The target is a ferritin-like domain-containing protein from an Acidobacteriota bacterium.

Target sequence: MAKKKKNKETPPGSKGPNEELMNRLNTALSLEYAACIQYLQQQSLVKGQDRHDFAPFFASSSSEAHLHAQNLGNKIVSLGGVPTVVPAQVRQATELRDMLLNDLEMERTALEAYIRAWEAAENKLALRFWLEDIIRQEQLHVEELEKLTDRHRP

Starting minibinder: SDDDDDDDEDLEELREALIRALEAFEDDDKDFDFEEFIEQLGDLAPKVSPKKFAEIARRFMDYAEPFAKDLDDPERKDQLEEVLDFLKEELNQ

The predicted pose of the binder on its target:
Amino acid sequence: MAKKKKNKETPPGSKGPNEELMNRLNTALSLEYAACIQYLQQQSLVKGQDRHDFAPFFASSSSEAHLHAQNLGNKIVSLGGVPTVVPAQVRQATELRDMLLNDLEMERTALEAYIRAWEAAENKLALRFWLEDIIRQEQLHVEELEKLTDRHRP
Amino acid sequence: SDDDDDDDEDLEELREALIRALEAFEDDDKDFDFEEFIEQLGDLAPKVSPKKFAEIARRFMDYAEPFAKDLDDPERKDQLEEVLDFLKEELNQ
Repeated sequence: MAKKKKNKETPPGSKGPNEELMNRLNTALSLEYAACIQYLQQQSLVKGQDRHDFAPFFASSSSEAHLHAQNLGNKIVSLGGVPTVVPAQVRQATELRDMLLNDLEMERTALEAYIRAWEAAENKLALRFWLEDIIRQEQLHVEELEKLTDRHRP
Repeated sequence: SDDDDDDDEDLEELREALIRALEAFEDDDKDFDFEEFIEQLGDLAPKVSPKKFAEIARRFMDYAEPFAKDLDDPERKDQLEEVLDFLKEELNQ
């Protein structure tokens, strides 16, 4: 019975590439969940003169994260995986500058997670093509947050 | 705006078609209707703004050209190269 028994959940399972890919996709998904929540709270909390410009920015960012989470969850299922239900850490702040710095850190982490998923999708051209759309969107978000926080490269 | 919404829908349809084609070529899907795909590209290309079309078409070619060179099946290779030639022609308009 084999000391080794292959059962039907073949993918040979733990064969590193598919398991690594699924872990990277679920890490990205957990970050999208956290982004939905973090931006949603920020949209509610932002106040004063900054509310006019930033409540719509946070609301739109929350909606975009929700769409990314939906699409990524569907992709994980189509690849035979199960989408995680555990969000990454949500960071809170009451002042706009700290909100935006938290958002920049989160978006940089999400961008890295998508890039690692892209790397783990070696020889899966369609999946890499699909991931590039998300990577480009995350890159633009990071660049916008870098401008808003004045955090350029050294 | 309404123009952006229309372009986004056509762009999304184009993206989905390109993804399905890559999947079909990767998996050697014998049920993939290549002629229907080419017709779909022809119908969608003029509906997407030239800038958005150029961006997604060039990204597709960056993945597809090396893959086409490595394909073993000459019929599939010819089909994928026909897609690449079609896209190059559309980009020159």

Every structure and effect on binding described here comes from computation, and none has been measured.

With I56W+A57G+P66E, computed binding goes down sharply. I56, on binder helix 3, rests against target F129; tryptophan keeps that contact and reaches target D133, while binder R59 loses its salt bridge to D133. Positions 57 and 66 make no lasting target contact. The bulky indole may crowd R59, and glycine may destabilize the helix, but these effects cannot be separated.

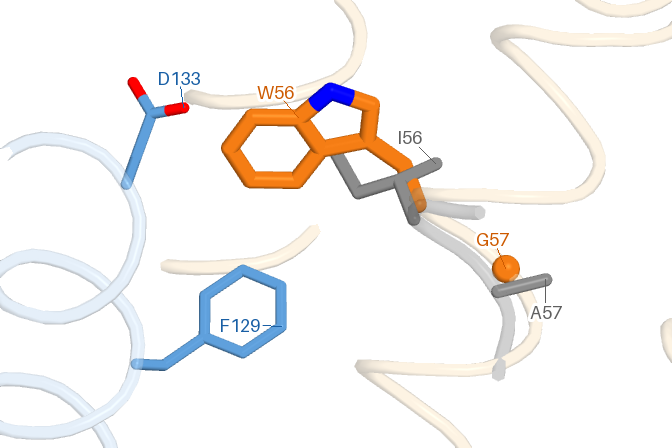
I56W and A57G near target F129 and D133, with old side chains in gray, new ones in orange and target residues in blue. Each close-up shows one of several predicted models, with close polar atoms joined by dashes; only those that persist from model to model count as bonds in the text.

The variant R59Y+F60W+F67L is expected to be a much weaker binder. In the parent sequence, R59 forms salt bridges with target E132 and D133 and hydrogen-bonds to the backbone of F129. Tyrosine retains only packing against F129. Binder W60 and L67 still meet target F129 and L125, respectively, so losing the arginine's polar network is the likeliest cause.

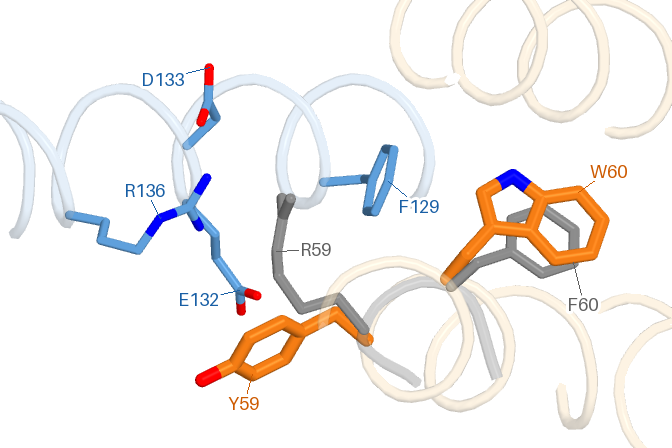
R59Y and F60W with target F129, E132, D133 and R136.

I19T+P66E is predicted to be deleterious. On binder helix 1, I19 lies against target F129 and W130; the smaller, more polar threonine touches A126 and W130 but leaves F129. New hydrogen bonds from binder E12 and E16 apparently fail to compensate, and binder F67 parts from target L125. E66 stays off the target.

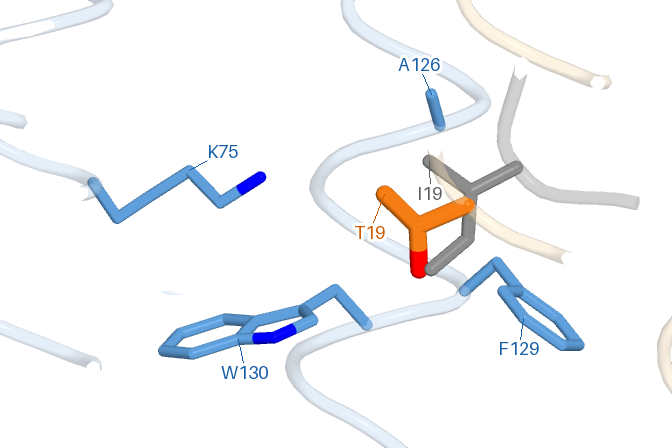
I19T with target K75, A126, F129 and W130.

The combination R15Q+E55R+Y63R is expected to hurt. Glutamine at 15 gives up a salt bridge to target D133, and arginine at 55 trades one to target R136 for packing between like charges. Binder R63 pairs with target E132 but lacks the tyrosine's contacts with W118, R128 and F129. Binder R59 also loses its bridge to D133, so the cost may be spread across several sites.

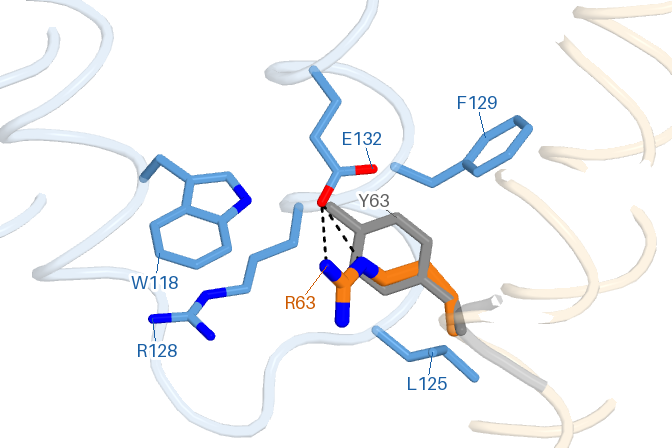
Y63R with target W118, L125, R128, F129 and E132.

For R59E+F60L+F67I, computed binding goes down steeply. The binder cannot be placed reliably on the target, so only the old contacts offer guidance. Glutamate at 59 would face the acidic target residues E132 and D133, making repulsion plausible. The other changes remove aromatic rings that rested on target F129 and L125.

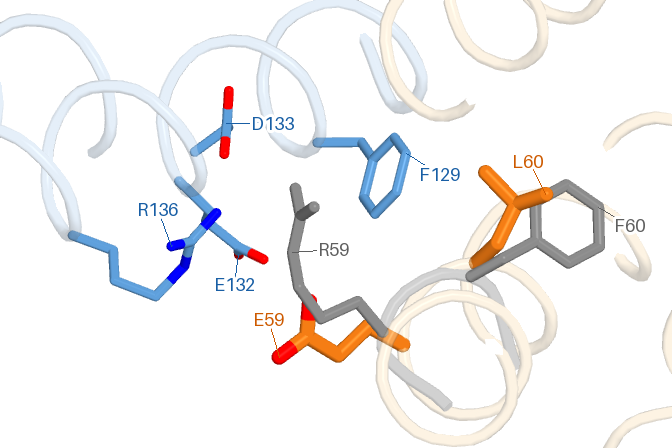
R59E and F60L with target F129, E132, D133 and R136.

L18M+Y63H is predicted to be neutral, and the starting design remains the parent sequence. Methionine, flexible and nonpolar, takes over the leucine's contact with target F129. Histidine preserves the tyrosine's packing along target L125, R128, F129 and E132 and its hydrogen bond to E132. The bond to target W118 disappears, which suggests that it is dispensable.

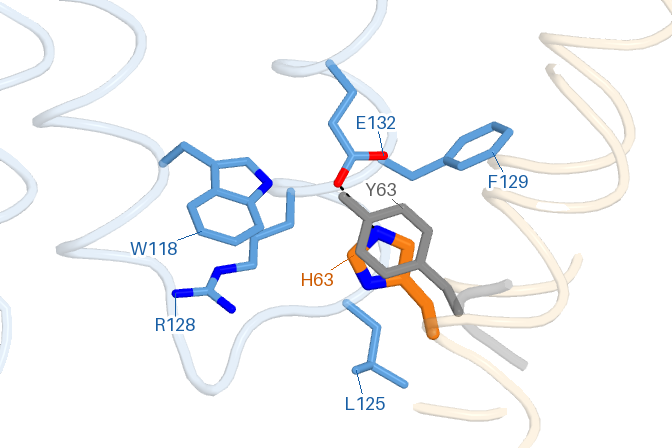
Y63H with target W118, L125, R128, F129 and E132.

With E55R+P66E+F67M, computed binding goes up, and this variant becomes the parent sequence. Binder E66 now touches target L125, which the proline did not, and M67 maintains the phenylalanine's contact there. R55 lies along target R136, bringing like charges together where there was a salt bridge, and binder R59 loses its bonds to target D133 and the F129 backbone. These contacts do not readily explain the gain. Removing a proline from the helix and adding a flexible methionine might improve the fit around L125, but E55R and P66E have each appeared in poorer variants, and no single change can take the credit.

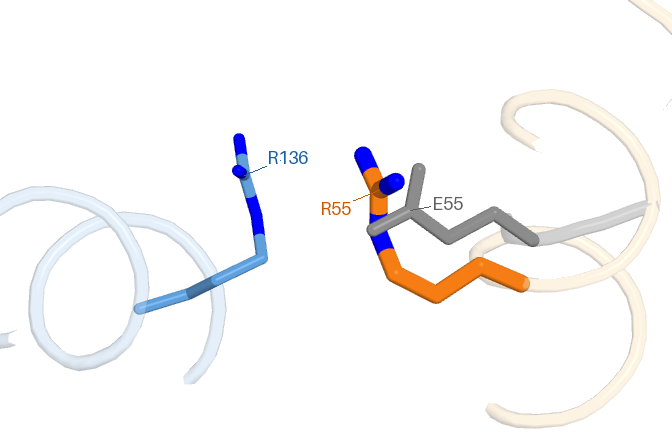
E55R beside target R136.

I19V+L22Y is predicted to be strongly deleterious relative to this new parent sequence. No dependable model of the complex emerges. Binder L22 had fitted against target A126 and F129, where tyrosine may be too large and polar, while valine shortens the side chain that reached target F129 and W130.

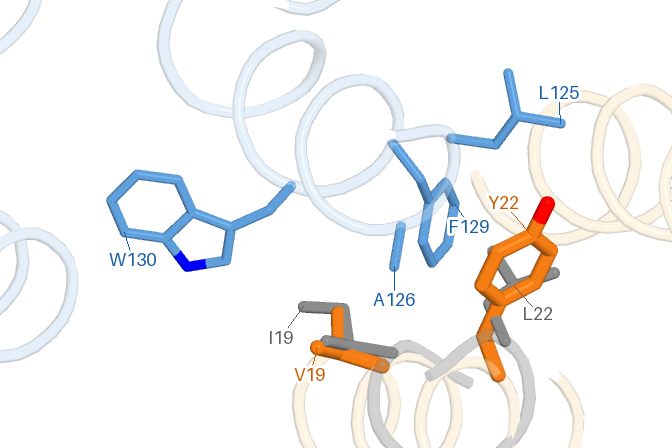
I19V and L22Y with target L125, A126, F129 and W130.

The changes L22F+R55Q+M67F are expected to hurt considerably. Phenylalanine at 22 meets target L125 and A126 but no longer F129. Binder Q55 only grazes target R136, as F67 does L125. Although binder R59 recovers its lost bonds, the hydrophobic fit seems poorer, perhaps because a rigid ring at 22 cannot settle where leucine does.

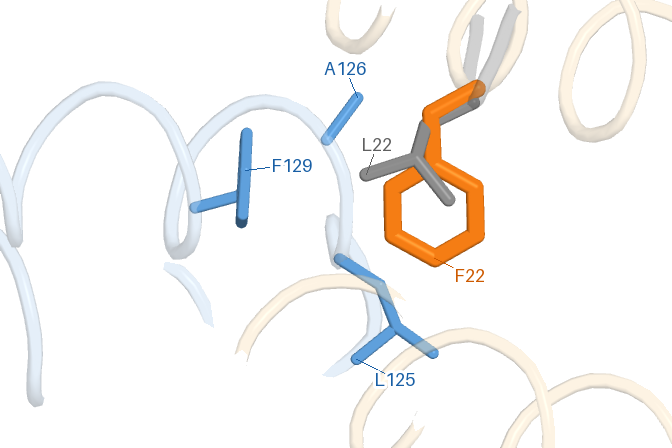
L22F with target L125, A126 and F129.

L18A+R55D+Y63N is expected to give a far weaker binder. Alanine still touches target F129, but asparagine keeps only L125 of the tyrosine's partners, and binder F60 also comes away from F129. D55, despite its complementary charge, scarcely reaches target R136, and a salt bridge between binder E23 and target K75 is lost. The smaller side chains probably leave the region around F129 underpacked.

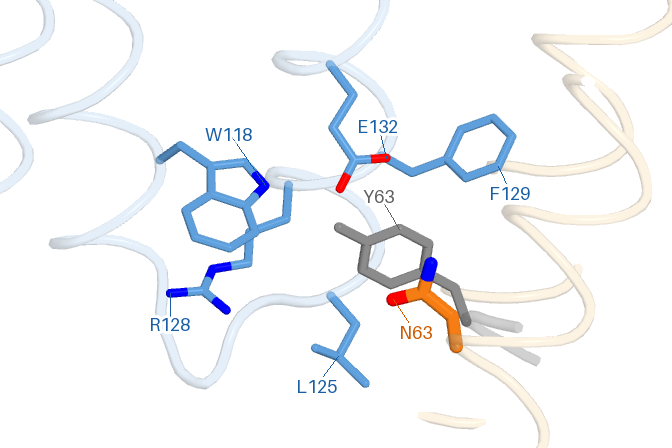
Y63N with target W118, L125, R128, F129 and E132.

With L18N+E26W+R55W, computed binding goes down markedly. The binder's position becomes uncertain. In the parent sequence, E26 hydrogen-bonds to the backbone of target L125 and A126, at the start of a helix, where exposed amide groups typically welcome a carboxylate. Tryptophan cannot play this capping role, and asparagine at 18 would put a polar group against target F129. Either could contribute, as could the added bulk at 55.

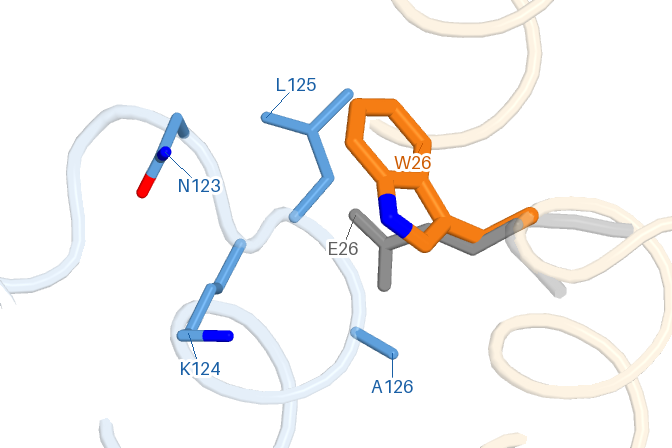
E26W, laid onto the pose of the parent sequence, with target N123, K124, L125 and A126.

The variant L22S+E26K+E66K is predicted to be highly deleterious. It too lacks a trustworthy bound arrangement. Serine would withdraw nonpolar surface from target A126 and F129. Lysine at 26 cannot accept the backbone hydrogen bonds and would sit near the like-charged target K124. Both are plausible causes, while the effect of reversing the charge at 66 is unclear.

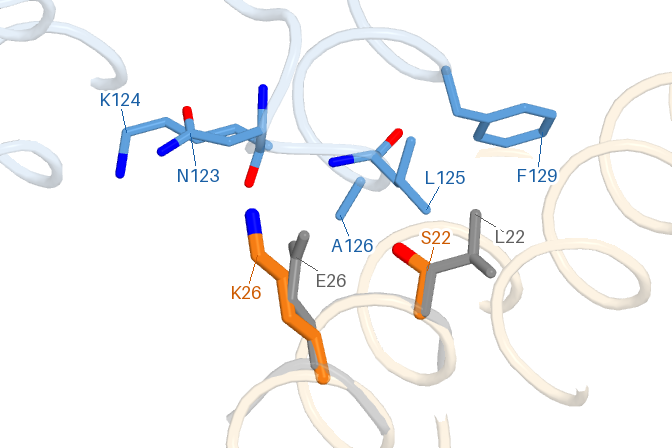
E26K and L22S, laid onto the pose of the parent sequence, with target N123, K124, L125, A126 and F129.

R15D+E66L is expected to hurt. Binder R15 had paired with target D133; aspartate forfeits that salt bridge, may be repelled, and merely brushes target F129. Leucine at 66, though more hydrophobic than glutamate, makes less contact with target L125, and binder R55 stops packing against target R136.

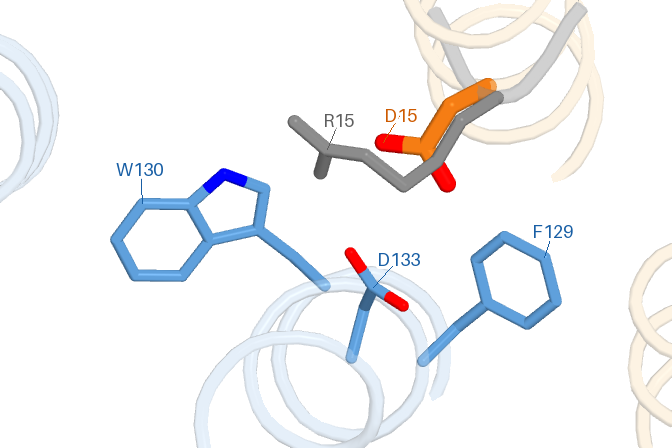
R15D with target F129, W130 and D133.

I19L+F25V is predicted to be beneficial, and both changes enter the parent sequence. Leucine keeps the isoleucine's contacts with target F129 and W130 and adds A126. Binder R59 regains its salt bridge to target D133 and its hydrogen bond to the F129 backbone. Branching farther from the main chain may let leucine fill this nonpolar patch better. Position 25 has no persistent target contact before or after, but could contribute through the binder's own packing.

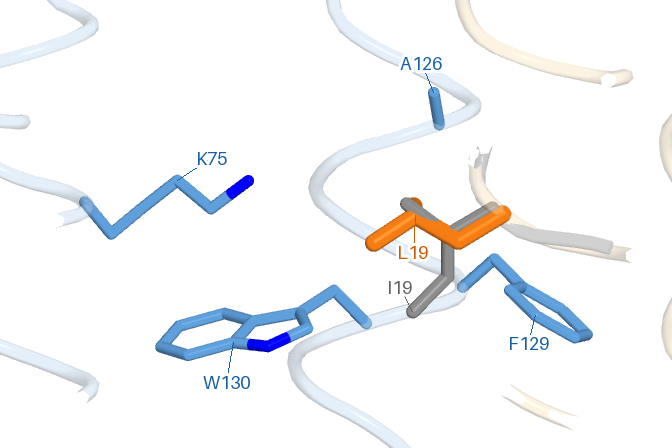
I19L with target K75, A126, F129 and W130.

For L19T+Y63H+N92G, computed binding goes down sharply. Threonine holds on to target W130 but loses A126 and F129. Histidine still meets target R128 and F129 and hydrogen-bonds to E132, adding a bond to the L125 backbone but packing less broadly. Position 92, on binder helix 4, stays out of contact. Since H63 appeared in a neutral variant and T19 in a deleterious one, threonine is the leading suspect, though it is never tested alone.

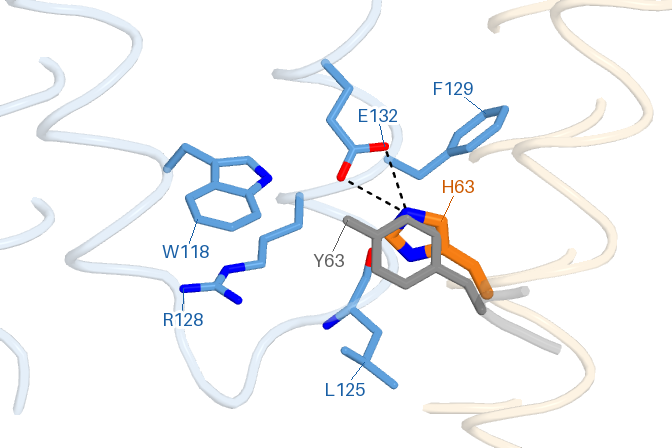
Y63H with target W118, L125, R128, F129 and E132.

The best design overall carries I19L+F25V+E55R+P66E+F67M. Its interface is modelled with confidence, and it is expected to be a much stronger binder than the starting design.

Final sequence: SDDDDDDDEDLEELREALLRALEAVEDDDKDFDFEEFIEQLGDLAPKVSPKKFARIARRFMDYAEEMAKDLDDPERKDQLEEVLDFLKEELNQ

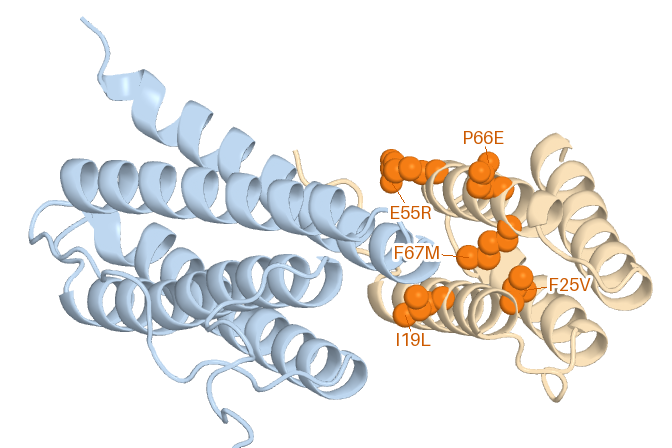
The final complex, with the target in pale blue, the binder in pale orange and side chains that differ from the start as orange spheres.

The predictions favor a binder that surrounds target F129 with well-fitted nonpolar side chains: L18, L19 and L22 from helix 1, and I56 and F60 from helix 3. Methionine appears acceptable at 18. Around this center, they favor arginines at binder positions 15 and 59 for the acidic patch of target E132 and D133, glutamate at 26 for the backbone of target L125 and A126, and a hydrogen-bonding ring at 63, either tyrosine or possibly histidine. Binder R55, E66 and M67 are favored as a set, as are L19 and V25.

Because the changes come in groups, what to avoid is an inference. The predictions disfavor small or polar residues at binder positions 18, 19 and 22, larger rings at 22, 56 and 60, removal or reversal of the charges at 15, 26 and 59, and loss of the ring at 63.